The surface this nanobody covers is made mostly of β-strands, along with the end of a helix and some neighbouring loops. It belongs to an HMA domain-containing protein from Bacteroidota. Every structure and outcome described here comes from computational prediction, and none has been measured.

Target sequence: MSPAIQYDIHVFKTNIDTETDSQIVGEVLNTHEDVMHWSVDLNDVDRVLRIVTCSLHQSDIISLINQQGYQCSELQ

Starting nanobody: QVQLVESGGGLVQAGGSLRLSCAASGRTFSKYSMGWFRQAQGKEREFVATILRGIGITYYTNSVKGRFTISRDDATNTVYLQMNSLKPEDTAIYYCAAIEGKNINSLGDESAVDYWGQGTQVTVSS

Predicted complex (target, then binder):
Amino acid sequence: MSPAIQYDIHVFKTNIDTETDSQIVGEVLNTHEDVMHWSVDLNDVDRVLRIVTCSLHQSDIISLINQQGYQCSELQ
Amino acid sequence: QVQLVESGGGLVQAGGSLRLSCAASGRTFSKYSMGWFRQAQGKEREFVATILRGIGITYYTNSVKGRFTISRDDATNTVYLQMNSLKPEDTAIYYCAAIEGKNINSLGDESAVDYWGQGTQVTVSS
Repeated sequence: MSPAIQYDIHVFKTNIDTETDSQIVGEVLNTHEDVMHWSVDLNDVDRVLRIVTCSLHQSDIISLINQQGYQCSELQ
Repeated sequence: QVQLVESGGGLVQAGGSLRLSCAASGRTFSKYSMGWFRQAQGKEREFVATILRGIGITYYTNSVKGRFTISRDDATNTVYLQMNSLKPEDTAIYYCAAIEGKNINSLGDESAVDYWGQGTQVTVSS
């Protein structure tokens, strides 16, 4: 393991609207080696997706979510 | 695949403290988020605390916030629950839990737990 592990927390606005949508996205995120933790706040108007990672960039995460058929952009 | 053994339970007077330990067997301890659940007689098992793998963020059920502290030591494959200011309502069997899942929102759900310990009894007398 590297001398110090630096974890980043990335947050996104999404249209992941339902528990089923969250499960679809979750299947991909759960198996991704570089995703440590994730959550979607289904009660938030922006459907905030949170990703904990030490290696993924925001653009990687946006691409991953878009590939599942969902909108994903940086929170402003 | 992972065996969990709790220790440190016992009888204590209200206002007292106990420290629970959970020793995990296996070289993959760091792959799990770790938690504690408890079950009082006649009640459903309930979430107490969890600590995330890697980043080490902690979550607590409201009734124990400020009194209980969860911690983990990946070098010794051990998770702890420091319980202070104990109350009779804290009386329960305390279970260590190991969780593979990465969804933070499911950490308080016992159905998300992959491995359970055998439990250790904590009894708080008034």

Residues are numbered sequentially along each chain, without an antibody numbering scheme. At the start, the binder's CDR2 rests Leu52 on target His37, Arg53 on Met36 and His37, and Ile55 on Tyr7, Ile9 and Val52. In CDR3, binder residues 102 to 105 follow the target strand running through Trp38, and Lys102 hydrogen-bonds to the target backbone at Asn30, His32 and Val35. The starting nanobody is the first running best.

## Design 1: positions 55 and 104

What happens when both loops receive a smaller side chain, with Ile55Thr + Ile104Val? The modelled interaction gets weaker, and the starting nanobody remains the running best.

Binder Thr55 still touches target Tyr7 but loses Ile9 and Val52. Val104 keeps the backbone hydrogen bond with target Trp38, yet packs only against His37, where isoleucine also reached Trp38 and Ser39. Both mutations give up packing, so either could be responsible.

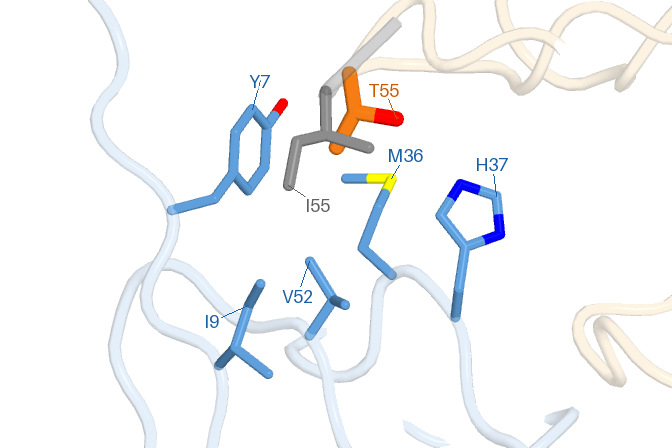
Ile55Thr near target Tyr7, Ile9 and Val52, with the old side chain in gray, the new one in orange and target residues in blue. These views use one predicted model apiece and draw its polar contacts as dashes; the text counts only contacts that most of the models share.

## Design 2: positions 52, 102 and 104

How does Leu52Lys + Lys102Arg + Ile104Gly fare? It makes the modelled interaction much weaker and is set aside.

The prediction finds no reliable placement for the binder, so only the old contacts offer clues. A charge replaces the leucine on target His37, and glycine removes the side chain lying along the strand. Arginine keeps the charge of Lys102, but its broad, flat tip may not fit the same backbone oxygens.

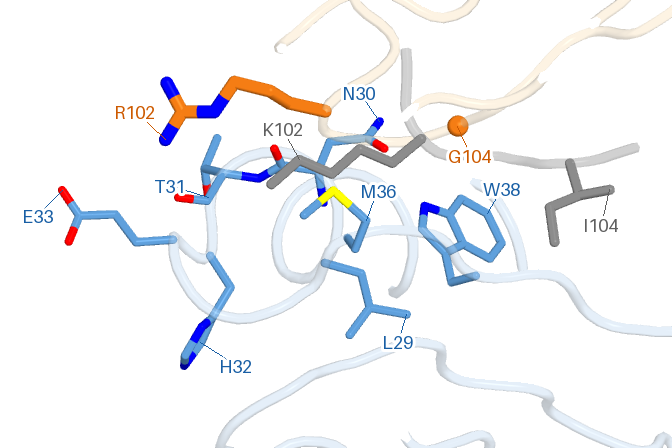
Lys102Arg and Ile104Gly laid onto the earlier design's pose, near target Asn30, His32, Met36 and Trp38.

## Design 3: positions 56 and 104

What does Gly56Tyr + Ile104Leu do? The modelled interaction gets stronger, and both mutations are carried forward in the new running best.

Binder Leu104 retains the packing on target His37 and Trp38 and the backbone bond, while binder Asn105 takes over the contact with Ser39. Tyr56, like the glycine before it, has no consistent contact here. Leucine's branching may suit the strand better, or tyrosine may steady CDR2, but the contacts do not settle it.

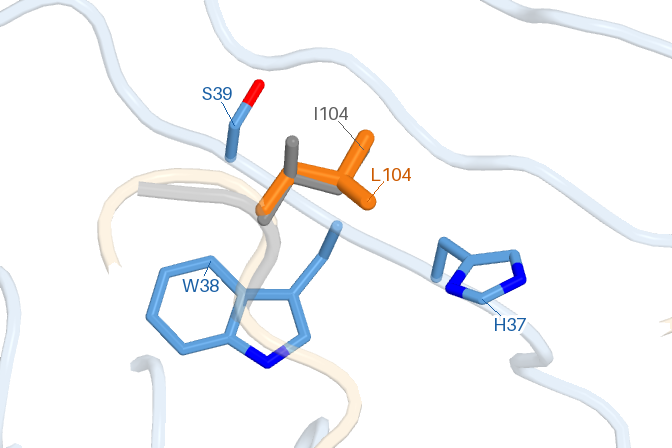
Ile104Leu beside target His37, Trp38 and Ser39.

## Design 4: position 53

What follows from reversing a CDR2 charge with Arg53Glu? The modelled interaction becomes much weaker, so design 3 stays the running best.

Binder Glu53 keeps the backbone hydrogen bond and packing with target His37 but no longer lies against Met36. Binder Ile55 shifts from Ile9 toward Met36, and Ile57 meets Tyr7. In this version of the loop, arginine's long side chain probably covers Met36 in a way that these shifts cannot replace.

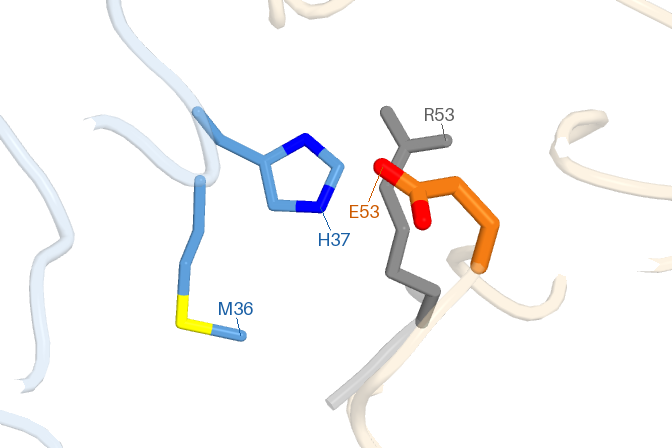
Arg53Glu beside target Met36 and His37.

## Design 5: positions 55, 100 and 103

Does Ile55Thr + Glu100Lys + Asn103Asp help or hurt? It weakens the modelled interaction, and none of the three is kept.

Binder Thr55 again holds target Tyr7 alone. Position 100 has no steady contact with either charge, and Asp103 packs on target Trp38 as asparagine did, though Asn105 slips off Ser39. A small polar residue facing the hydrophobic Ile9 and Val52 is a plausible cause, but the charge changes may contribute.

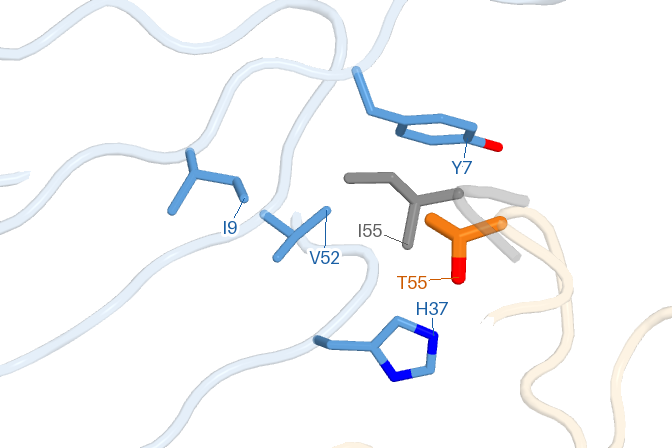
Ile55Thr with target Tyr7, Ile9, His37 and Val52.

## Design 6: position 104

What if a polar amide sits on the strand, as in Leu104Gln? The modelled interaction gets weaker, and leucine stays.

Binder Gln104 preserves the contacts with target His37 and Trp38 and adds a hydrogen bond to target Arg50, so lost contacts do not explain the result. One possibility is that a neutral hydrogen bond fails to repay the cost of taking a flexible amide out of water.

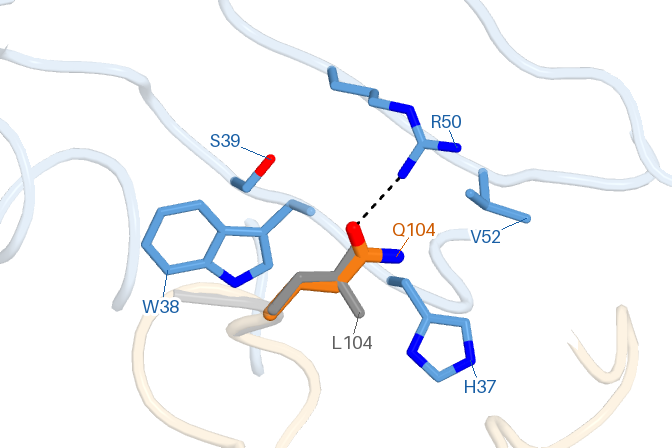
Leu104Gln among target His37, Trp38, Ser39 and Arg50.

## Design 7: positions 55, 104 and 109

Where does Ile55Thr + Leu104Ile + Asp109Lys lead? The result is a weaker modelled interaction, leaving the running best unchanged.

Binder Thr55 once more loses target Ile9 and Val52. Ile104 keeps its backbone bond but stops packing on target Trp38, and position 109 has no steady contact before or after. Every design so far with Thr55 has lost ground, which suggests a need for hydrophobic reach there, although that mutation has always had company.

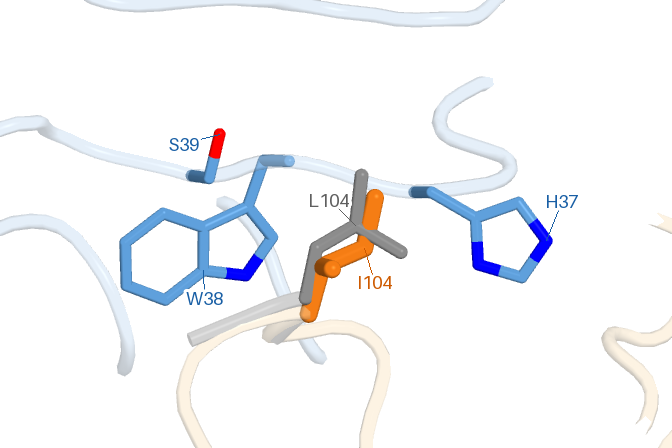
Leu104Ile next to target His37, Trp38 and Ser39.

## Design 8: positions 52 and 53

How do the neighbouring mutations Leu52Ile + Arg53Glu work together? The modelled interaction gets much weaker, and design 3 holds its place.

Binder Ile52 packs on target His37 just as leucine did. Glu53 hydrogen-bonds to His37 but leaves Met36, and binder Ile55 loses Ile9. Since Arg53Glu alone caused a large drop on the same background, it is the likelier cause.

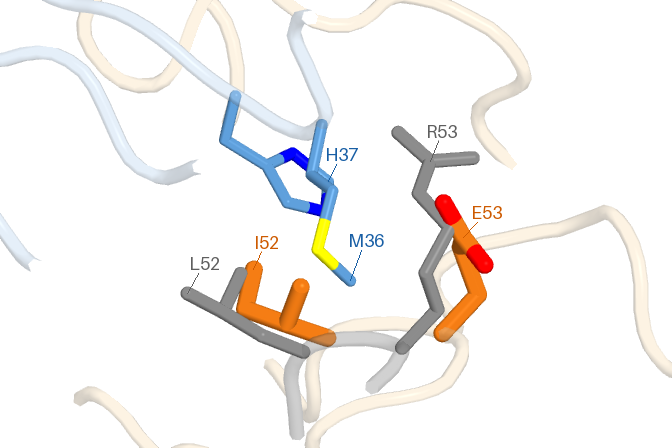
Arg53Glu and Leu52Ile beside target Met36 and His37.

## Design 9: positions 54 and 55

What comes of rearranging CDR2's hydrophobic side chains with Gly54Ile + Ile55Leu? A much weaker modelled interaction comes of it, and the pair is dropped.

Binder Gly54 only grazed target Tyr7, whereas Ile54 packs on Tyr7 and Met36. However, Leu55 loses Ile9 and Val52, and binder Arg53 gives up both Met36 and its backbone bond to His37. The added bulk appears to displace its neighbours, and a branched residue may also strain a turn that held glycine.

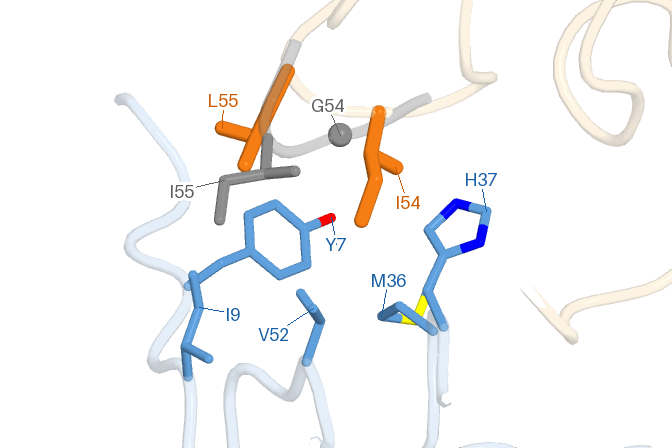
Ile55Leu and Gly54Ile facing target Tyr7, Ile9, Met36 and Val52.

## Design 10: position 104

What is the effect of a negative charge on the strand, through Leu104Asp? The modelled interaction gets stronger, making this the running best.

Binder Asp104 forms a salt bridge with target Arg50 and a hydrogen bond to His37, while keeping the backbone bond with Trp38. Binder Tyr59 also hydrogen-bonds to Arg50. These gains seem to outweigh lost packing, both on Trp38 and between binder Ile55 and target Ile9. Glutamine reached Arg50 too, so aspartate's charge or shorter length probably makes the difference.

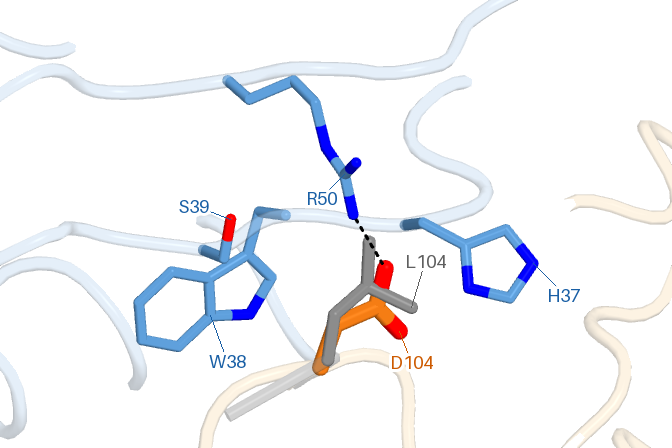
Leu104Asp with target His37, Trp38, Ser39 and Arg50.

## Design 11: position 54

What does Gly54Leu do on its own? It leaves the modelled interaction weaker, so design 10 remains the running best.

Binder Leu54 gains packing on target Ile5 and Met36, but binder Arg53 stops packing on both Met36 and His37. As with Ile54, the new side chain seems to compete with arginine for the same patch.

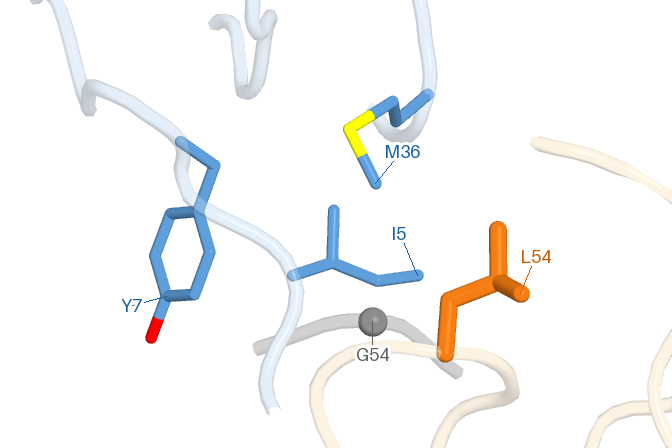
Gly54Leu near target Ile5, Tyr7 and Met36.

## Design 12: positions 53, 54 and 109

What happens when Arg53Glu + Gly54Leu + Asp109Lys arrive together? The modelled interaction gets stronger, and all three pass into the new running best.

Binder Leu54 covers target Ile5 and Met36, while Glu53 simply hydrogen-bonds to His37. Binder Ile55 also reaches Met36, and Ile57 gains Tyr7. Arg53Glu and Gly54Leu each hurt alone, so they may complement each other: leucine takes over Met36, and the shorter glutamate leaves it room. This remains an inference, because Lys109 could act indirectly despite having no steady contact, and Arg53Glu was tried alone only before Asp104 was present.

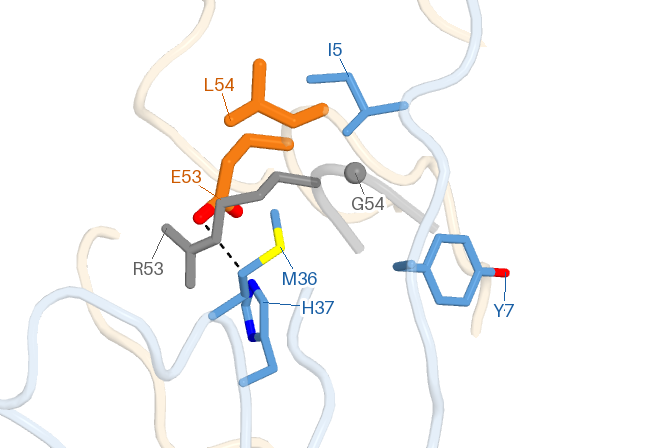
Gly54Leu and Arg53Glu against target Ile5, Tyr7, Met36 and His37.

## Design 13: positions 101 and 106

What does Gly101Asn + Ser106Met change? The modelled interaction stays about the same, and design 12 remains the running best.

Binder Asn101 merely brushes target Asn30 and His37, much as glycine brushed His37. Position 106 has no steady contact as serine or methionine. These side chains seem to lie at the fringe of the interface, where extra size matters little.

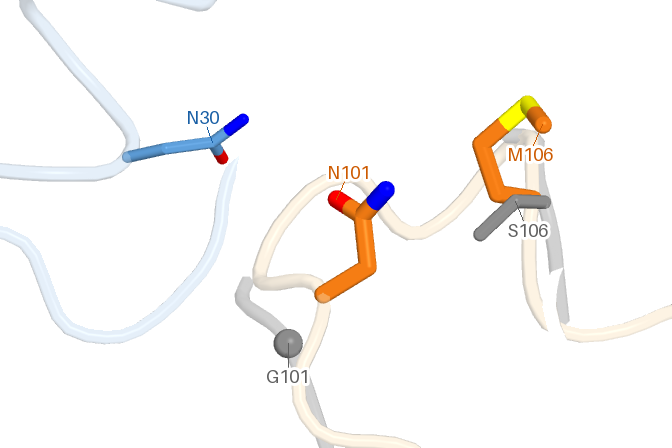
Gly101Asn and Ser106Met, shown with target Asn30.

## Design 14: positions 55, 100 and 102

How does the binder respond to Ile55Ala + Glu100Arg + Lys102Gly? Its modelled interaction gets much weaker, and the mutations are discarded.

No dependable binding arrangement emerges. Glycine cannot supply binder Lys102's side-chain bonds to the target backbone, and alanine is probably too short to replace Ile55 on target Tyr7, Met36 and Val52. Glu100 had no steady contact, so those two losses are the likelier causes.

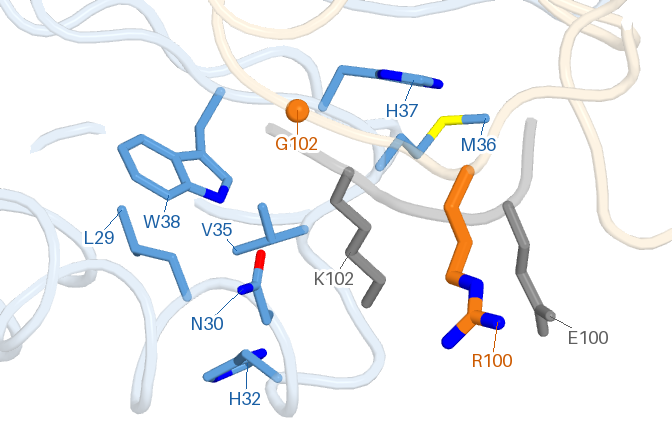
Lys102Gly and Glu100Arg laid onto the earlier design's pose, near target Asn30, His32, Val35 and Trp38.

## Design 15: positions 53, 55 and 57

What results from Glu53Gln + Ile55Phe + Ile57Leu, all in CDR2? The modelled interaction is much weaker, and the running best stands.

Here too the binder's placement is uncertain. Its two isoleucines had shared target Tyr7 and Val52, and Glu53 had bonded to His37. The replacements at 55 and 57 are still hydrophobic, so shape may matter as well as chemistry, though the lost charge at 53 could also count.

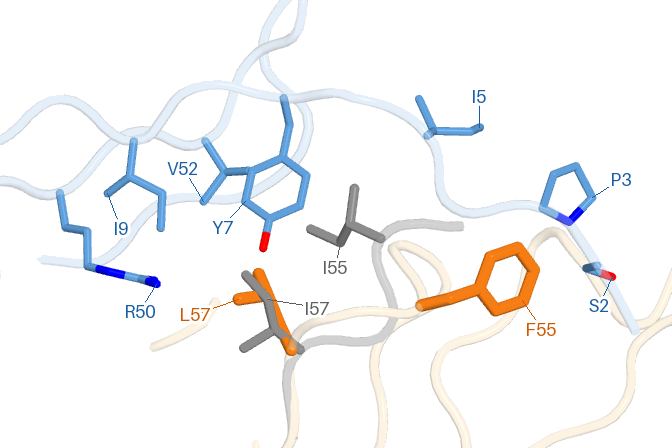
Ile55Phe and Ile57Leu laid onto the earlier design's pose, near target Tyr7, Ile9 and Val52.

## Design 16: positions 52, 54 and 102

And what of Leu52Lys + Leu54Met + Lys102Gln? This combination greatly weakens the modelled interaction and is not kept.

The prediction cannot place the binder with confidence. Lysine puts a charge where binder Leu52 met target His37, and methionine alters the side chain covering Ile5 and Met36. Glutamine lacks the ammonium group that lets Lys102 bond to several backbone oxygens at once. The separate effects cannot be told apart.

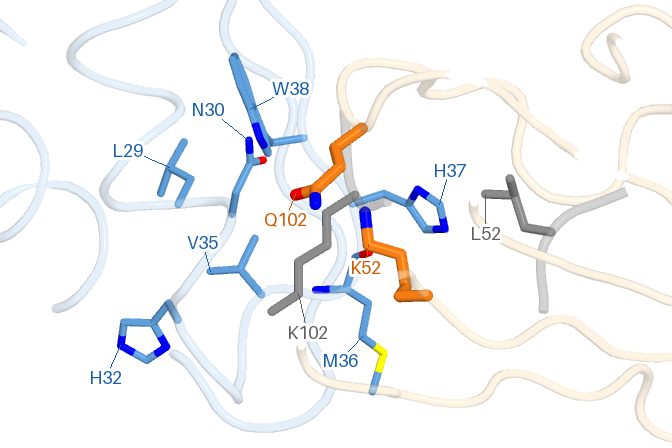
Lys102Gln and Leu52Lys near target Asn30, His32, Val35 and His37.

## What the target asks of a binder

Design 12 is the overall best, with a confidently predicted interface and a much stronger modelled interaction than the start. It carries Arg53Glu + Gly54Leu + Gly56Tyr + Ile104Asp + Asp109Lys.

Final nanobody: QVQLVESGGGLVQAGGSLRLSCAASGRTFSKYSMGWFRQAQGKEREFVATILELIYITYYTNSVKGRFTISRDDATNTVYLQMNSLKPEDTAIYYCAAIEGKNDNSLGKESAVDYWGQGTQVTVSS

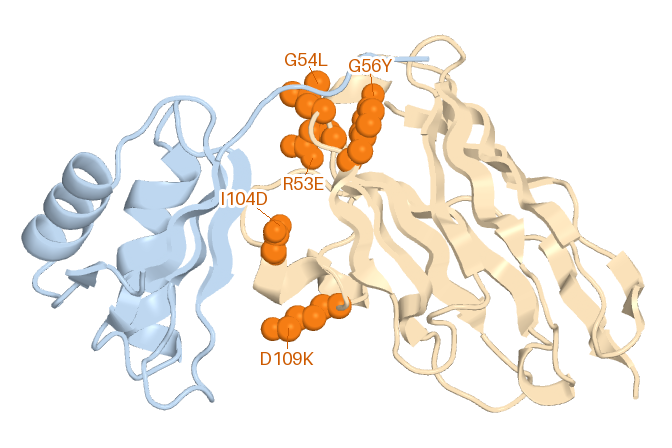
The whole final complex, with the target in pale blue, the binder in pale orange and the side chains that differ from the start as orange spheres.

In CDR3, the predictions favor backbone pairing of binder positions 102 and 104 with target Trp38, and a lysine at 102 to meet the backbone of Asn30, His32 and Val35. At 104 they favor aspartate, which hydrogen-bonds to His37. Its salt bridge to Arg50 in design 10 is not seen in the final model, where binder Tyr59 still bonds to that arginine.

In CDR2, they favor hydrophobic cover: Leu52 on target His37, Leu54 on Ile5 and Met36, and Ile55 and Ile57 on Tyr7 and Val52, with Tyr56 now touching Ser2. Positions 53 and 54 are best chosen together, either arginine with glycine or, as in the best design, glutamate with leucine.

The predictions disfavor a bulky residue at 54 beside Arg53, glutamate at 53 beside Gly54, and glutamine at 104. Every design that replaced Ile55 or Lys102, or put lysine at 52, also had a weaker modelled interaction, though each carried other mutations too. Enlarging the fringe positions 101 and 106 brings no predicted gain.